The target is a PadR family transcriptional regulator from Vagococcus.

Target sequence: MKENKKNNSQGRKRGRKVDSYLLLFLAKKDCYGGELVTMCEELIPNNQFDSAMVYRTLKKLGEESAIISSYKEVDTKMIRFYSMTEYGRTLLQECKKNVLSNIENLNFFLEEYEKLEE

Starting binder sequence: QEGLSPREALERFAEFLRGLPPDGPESPFAAHERLLERVEEAYRRSPEAREAAREAMRRSMEAYQEYARRRAEALRRALQ

Computed backbone of the complex, before any changes:
Amino acid sequence: MKENKKNNSQGRKRGRKVDSYLLLFLAKKDCYGGELVTMCEELIPNNQFDSAMVYRTLKKLGEESAIISSYKEVDTKMIRFYSMTEYGRTLLQECKKNVLSNIENLNFFLEEYEKLEE
Amino acid sequence: QEGLSPREALERFAEFLRGLPPDGPESPFAAHERLLERVEEAYRRSPEAREAAREAMRRSMEAYQEYARRRAEALRRALQ
């Protein structure tokens, strides 16, 4: 979202960063939902996103036109795949800017905290 | 989400692409999702319907991607 970190006091919004990771993973290739859940569990350090959050976020991103789904036939079953749209790619660029800003803020906090131990 | 054949869903996206309002308050996402449900049902129900369902899905995806491209352009202008 383009709120640039204005939602933080609204409490930690569990799954708030799920959007960014799902867009990041889909920028690399099309994925099905179970694959995205597994990628979150295995690749994100200290992952806090469960499958319910992933699927709810996929629906939200679709409603925002950031991703689109389709069916592919696999072994006589239709498997839902997700693909990033050009709008999703534009949003991902904004996500990167927000992440960089947050990193700067977090580093400042940690540096100031370490000074308290003097 | 029943009531729309693959052909009807395709016609609806064609109208949206031409700038006509969607039927009712339905978003392009909701219409596409209903098309996907029809596609899945058509696949199970009849081999005859499979080609039509694939074509409807392809056209729906193309229309949705064009909509998303226009949204991307608008966002880039807003960020300039």
């Amino acid at each position: 979202m383009k709120e640039n970190k204005k939602n933080n006091s609204q409490g930690r919004k569990r799954g708030r960063k799920v959007d960014s990771y799902l867009l990041l993973f889909l920028a690399k290739k099309d994925c099905y939902g179970g694959e995205l859940v597994t990628m979150c569990e295995e690749l994100i350090p200290n992952n806090q996103f469960d499958s319910a959050m992933v699927y709810r976020t996929l629906k939200k991103l679709g409603e925002e036109s950031a991703i689109i789904s389709s069916y592919k036939e696999v072994d006589t079953k239709m498997i839902r795949f997700y693909s990033m749209t050009e709008y999703g790619r534009t949003l991902l660029q904004e996500c990167k800017k927000n992440v960089l800003s947050n990193i700067e803020n977090l580093n400042f906090f940690l540096e100031e905290y370490e000074k308290l131990e003097e | 989400q029943e009531g729309l054949s693959p052909r009807e869903a395709l016609e609806r996206f064609a109208e949206f692409l031409r700038g006509l309002p969607p039927d009712g308050p339905e978003s392009p996402f909701a219409a596409h999702e209903r098309l996907l449900e029809r596609v899945e049902e058509a696949y199970r129900r009849s081999p005859e319907a499979r080609e039509a369902a694939r074509e409807a899905m392809r056209r729906s995806m193309e229309a949705y991607q064009e909509y998303a491209r226009r949204r991307a352009e608008a966002l880039r202008r807003a960020l300039q």

Every structure and every effect on binding described here is predicted by computation, not measured.

Trial 1 makes two replacements in the binder's second helix, Phe29Arg and Glu40Arg, and the result is predicted to bind far worse than the starting design. Originally, Phe29 rests against the target's Gly62 and Glu63, and Glu40 against its Tyr71. With both arginines present, the binder has no reliable placement. Long, positive side chains may suit these spots poorly, though either could be responsible. The starting design remains the running best.

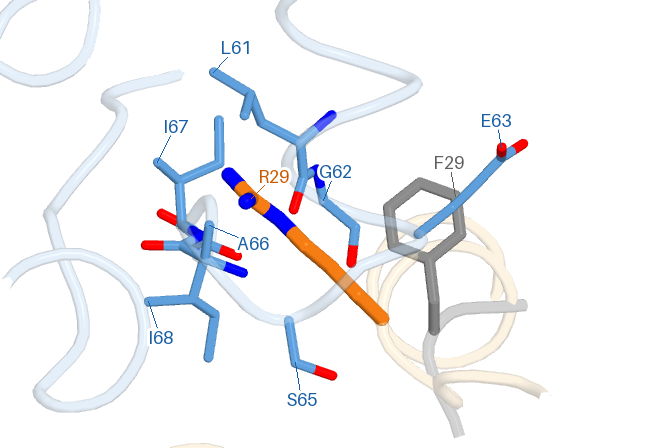
Phe29Arg near target Gly62 and Glu63, overlaid on the earlier pose, with the old side chain gray, the new one orange and target residues blue. Only one of the repeated predictions is pictured each time, with dashes for its possible hydrogen bonds; only those that persist from model to model count as bonds in the text.

Trial 2, Arg71His in the third helix, is predicted to bind worse. The binder's Arg71 lies against target Tyr87 and hydrogen-bonds to both that residue and the backbone of target Glu64. Histidine may be too short to bridge the two, although the variant's pose is too uncertain to tell.

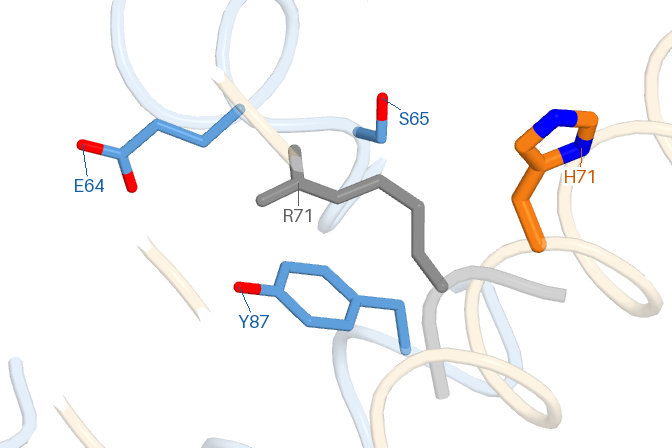
Arg71His, overlaid on the earlier pose, with target Glu64, Ser65 and Tyr87.

Trial 3 pairs Phe29Met with Arg76Glu, and predicted binding is much worse. Methionine removes the ring beside target Gly62 and Glu63. Glutamate replaces a third-helix arginine that forms a salt bridge with target Glu86 and a hydrogen bond with target Thr90. Repulsion from Glu86 is plausible, but no dependable pose emerges and the two effects cannot be separated.

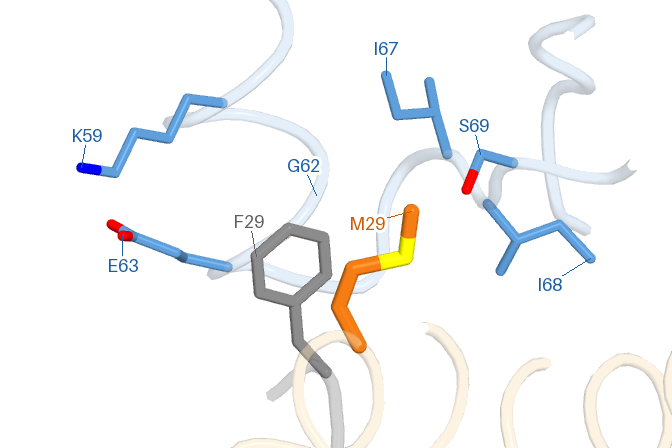
Phe29Met beside target Lys59, Gly62 and Glu63.

With Glu33Trp and Leu36His, both in the second helix, trial 4 is predicted to bind far worse. The binder's Glu33 pairs with target Arg80 and hydrogen-bonds to target Ser69, while its Leu36 covers the target strand from Ser69 to Tyr71. The variant cannot be placed with confidence. Trading a charge for bulk, or a greasy side chain for a polar one, could each disturb this patch.

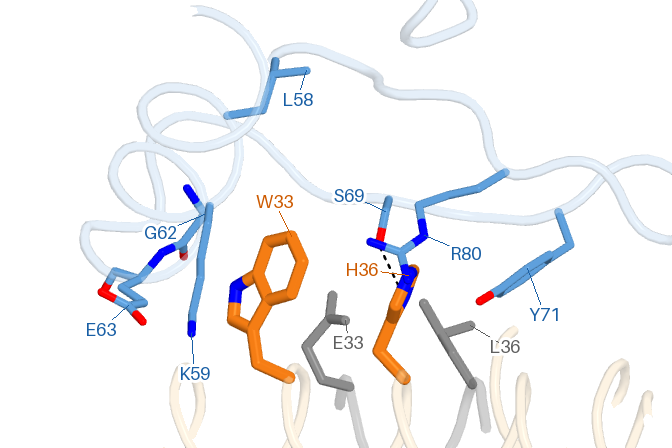
Glu33Trp and Leu36His with target Ser69, Tyr71 and Arg80.

Trial 5 makes the replacement Leu79Val, at the end of the third helix, and is predicted to bind far better. Leucine touches target Glu94, whereas the shorter valine has no steady partner. Elsewhere, the binder's Glu40 and Met57 gain contact with target Met78, its His32 loses target Ile68 and Ser69, and its Leu36 also leaves Ser69. This suggests a shift in how the binder sits, but does not explain so large a gain. The variant becomes the running best.

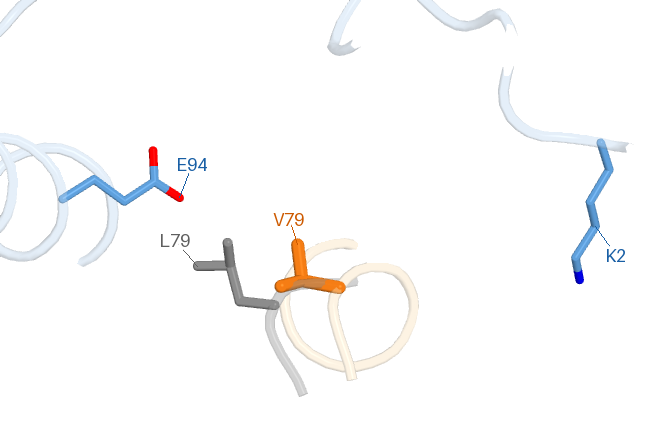
Leu79Val with target Lys2 and Glu94.

Trial 6 adds Glu40Val, and predicted binding gets better. Both side chains lie against target Tyr71 and Met78, and an aromatic ring and a methionine are probably better company for a compact nonpolar group than for a carboxylate. The binder's Gln65 also gains a hydrogen bond to target Ser83. Val40 joins Val79 in the running best.

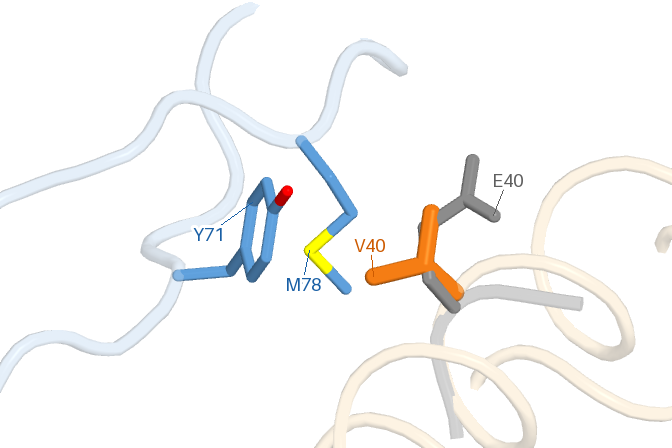
Glu40Val beside target Tyr71 and Met78.

Gln65Val and Arg71Thr come together in trial 7, which is predicted to bind much worse. In the third helix, Gln65 touches target Ile68 and Thr85 and hydrogen-bonds to the target's Ser83 and Met84 backbone, while Arg71 leans on target Tyr87. Valine's side chain cannot make those bonds, and threonine has little reach. Either loss might explain why no convincing pose appears.

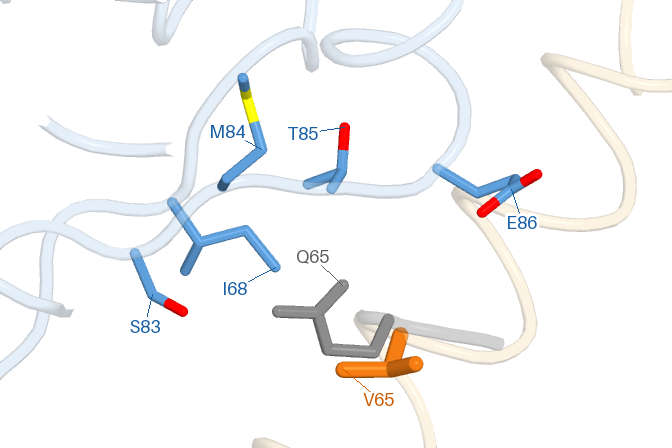
Gln65Val, overlaid on the earlier pose, with target Ile68, Ser83, Met84 and Thr85.

In trial 8, Tyr67His leaves predicted binding far worse. Either ring at this third-helix position only grazes target Ser65. Elsewhere, the binder loses hydrogen bonds from its Ser27 to the target's Glu63 backbone and from its Tyr64 to target Ser65, and its Met61 exchanges target Phe81 for Ser70. The effect may be indirect, since the local contact does not account for it.

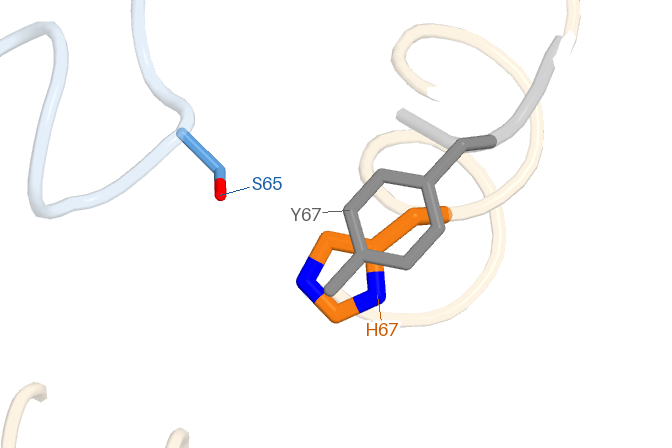
Tyr67His next to target Ser65.

Trial 9, Met57Phe in the third helix, is also predicted to bind far worse. Phenylalanine keeps methionine's partners, target Tyr71 and Met78. Meanwhile, the binder's Met61 loses target Ile68 and its Glu33 gains a hydrogen bond to target Ser69. A rigid ring may fit less comfortably than a flexible chain, though these modest changes leave the size of the drop unexplained.

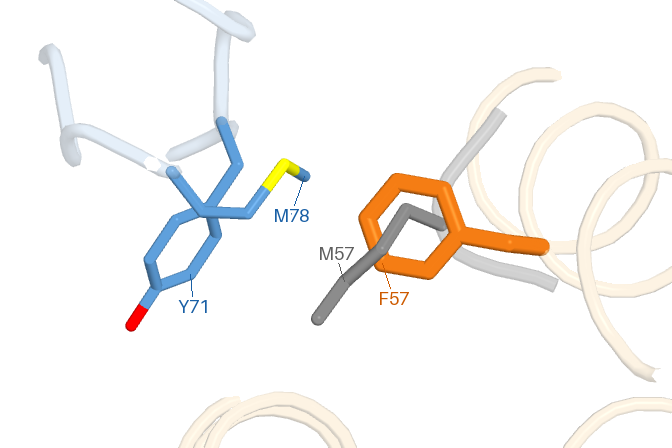
Met57Phe with target Tyr71 and Met78, the old binder overlaid on the new pose.

For Glu33Phe, in trial 10, the prediction is much worse binding. The replacement removes the binder's salt bridge to target Arg80, and the complex no longer has a trustworthy pose. Because position 33 changes alone here, this is more direct evidence than trial 4 that its negative charge may matter.

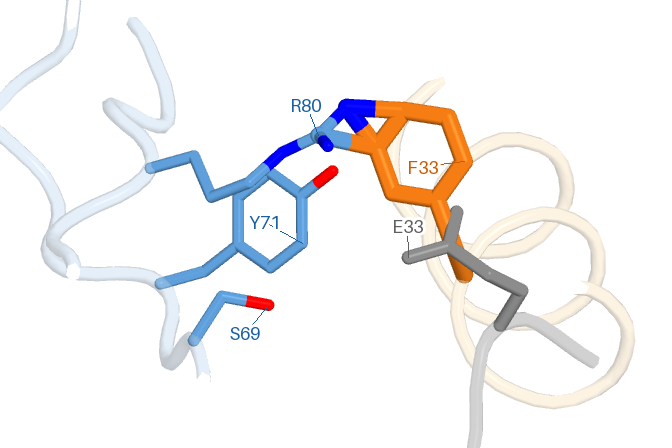
Glu33Phe among target Ser69, Tyr71 and Arg80.

Trial 11 introduces Val40Ile and is predicted to bind far worse. Valine sits against target Tyr71 and Met78, but isoleucine merely brushes the target's Met78 and Arg80, and the binder's Leu36 loses target Ser70. Isoleucine is only one carbon larger, so being nonpolar is apparently not enough here, and shape seems to count too.

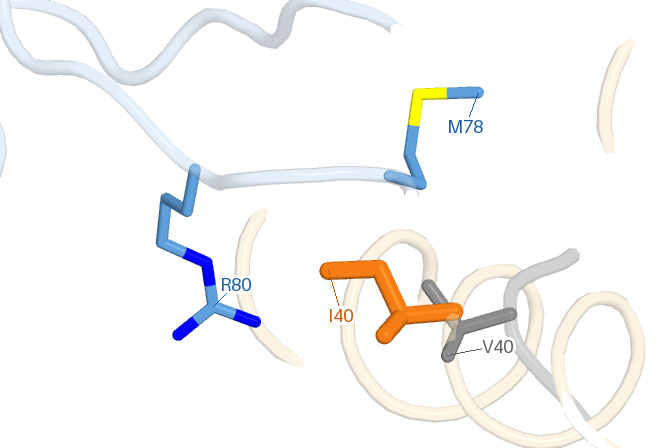
Val40Ile with target Met78 and Arg80, the old binder overlaid on the new pose.

Trial 12 combines Phe29Gln with Leu75His, and the pair is predicted to bind better. Glutamine keeps the contacts with target Gly62 and Glu63 and adds a hydrogen bond to the Glu63 backbone. In the third helix, histidine retains leucine's contact with target Tyr87 while also touching and hydrogen-bonding to target Glu94. Both seem to offer polar partners to an acidic surface, but neither can be credited alone.

Other contacts move too. The binder's Arg71 regains its bond to the target's Glu64 backbone and its Arg76 the salt bridge with target Glu86, while its Tyr64 and Gln65 lose their bonds to target Ser65 and Ser83. The running best now carries Gln29, Val40, His75 and Val79.

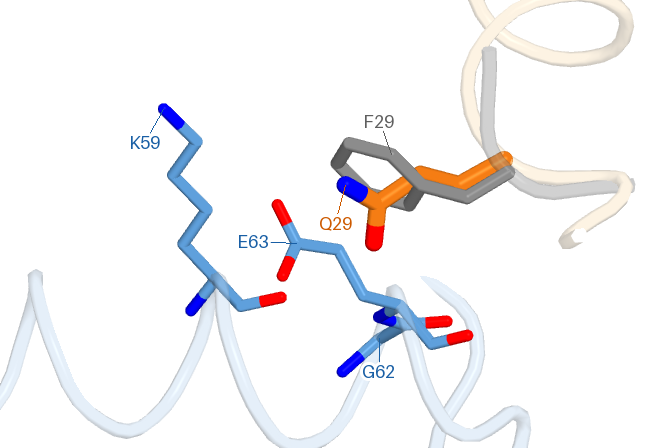
Phe29Gln beside target Lys59, Gly62 and Glu63.

Arg50Tyr, in trial 13, makes predicted binding far worse. Early in the third helix, arginine only skims target Thr76, whereas tyrosine settles against target Met78. Other contacts appear as well, but the binder loses the salt bridge from its Arg54 to target Glu73 and the hydrogen bond from its Gln29 to target Glu63. The new packing may come at the expense of more useful interactions.

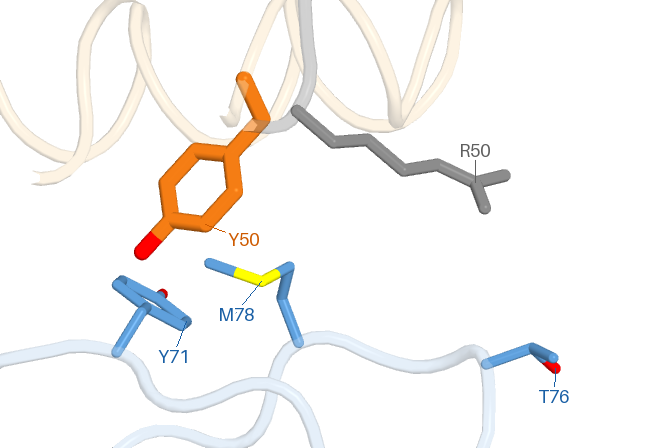
Arg50Tyr with target Tyr71, Thr76 and Met78.

Trial 14, with Ala68Pro and His75Lys, is predicted to bind much worse. The binder's Ala68 fits against target Thr85 from within the third helix, where proline would remove a backbone hydrogen bond and could cause a kink. Lysine gives up the ring that meets target Tyr87 and Glu94. Proline is a natural suspect, but the pose is unresolved and neither replacement is tested alone.

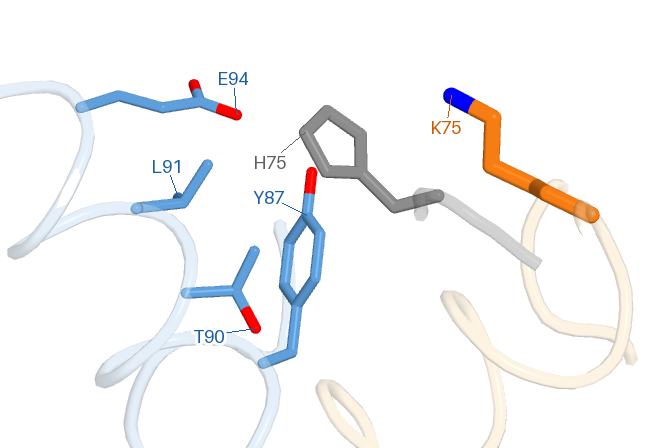
His75Lys, overlaid on the earlier pose, with target Tyr87, Thr90 and Glu94.

In trial 15, Gln29Asn leaves predicted binding about the same. The shorter amide still touches target Gly62 and Glu63 but misses the backbone hydrogen bond. Nearby, the binder's Tyr64 regains target Ser65, while its His32 loses a bond to the target's Ser69 backbone. Glutamine's bond thus appears dispensable, or its loss is offset. The running best keeps Gln29.

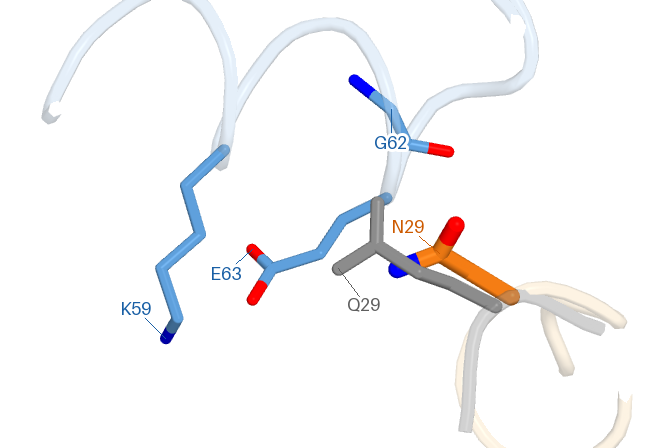
Gln29Asn near target Lys59, Gly62 and Glu63.

Trial 16 brings in Glu33Arg, which is predicted to bind far worse. The glutamate that pairs with target Arg80 becomes a positive residue likely to repel it, and the binder finds no credible position. As with tryptophan and phenylalanine here, losing the salt bridge is a likely cause.

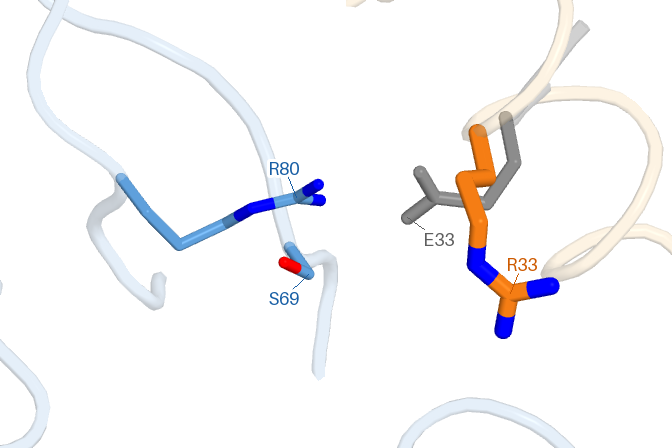
Glu33Arg, overlaid on the earlier pose, with target Ser69 and Arg80.

With Gln29Asp, trial 17 is predicted to bind worse. Aspartate stays against target Gly62 and Glu63 without the backbone hydrogen bond, and the surrounding changes resemble those with asparagine, except that the binder's Tyr43 also loses target Thr76. Since the similarly sized asparagine is tolerated, the probable problem is a negative charge beside target Glu63.

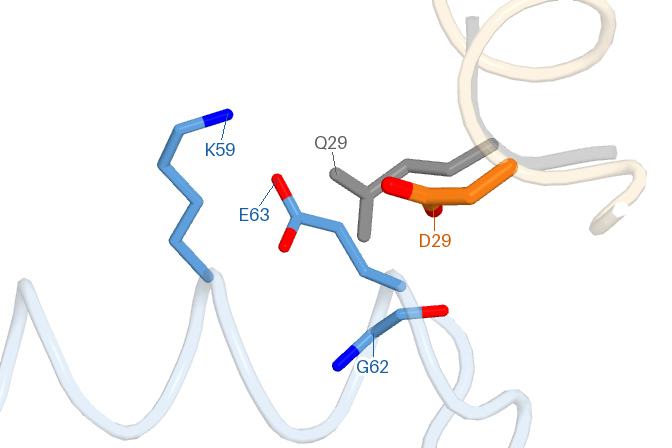
Gln29Asp alongside target Lys59, Gly62 and Glu63.

The best design overall comes from trial 12. It carries Phe29Gln, Glu40Val, Leu75His and Leu79Val, has a confidently modelled interface, and is predicted to bind far better than the starting design.

Final binder sequence: QEGLSPREALERFAEFLRGLPPDGPESPQAAHERLLERVVEAYRRSPEAREAAREAMRRSMEAYQEYARRRAEAHRRAVQ

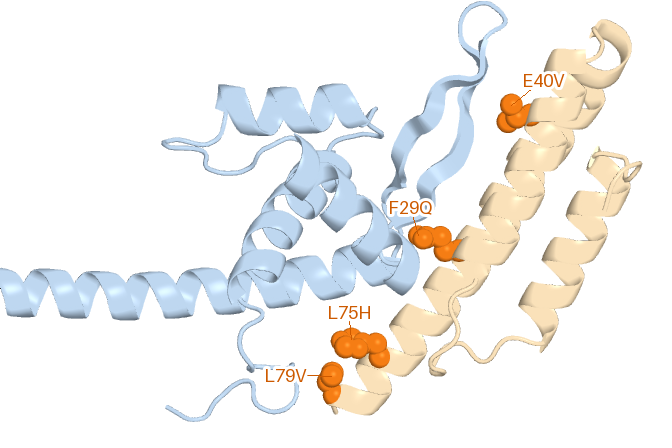
The whole final complex, with the target pale blue, the binder pale orange and the side chains that differ from the start as orange spheres.

The predictions favor a binder that lays two helices across this target, combining nonpolar packing with matched charges. Against the target's Tyr71 and Met78, they prefer compact valine at binder position 40 and flexible methionine at 57, supported by the binder's Leu36 and Tyr43. Glutamate at binder position 33, facing target Arg80, is the most consistent preference. The favored design also keeps arginines at 54 and 76, opposite target Glu73 and Glu86.

Elsewhere on the binder, the predictions favor a neutral amide at 29 together with histidine at 75, tyrosine at 67, arginine at 71 and valine at 79. Keeping a hydrogen-bonding glutamine at 65 and a small alanine at 68 looks sensible, though that evidence comes from paired replacements. They disfavor a negative charge at 29, aromatic or positive residues at 33, isoleucine at 40, and the aromatic rings tried at 50 and 57, even when those rings make contact with the target.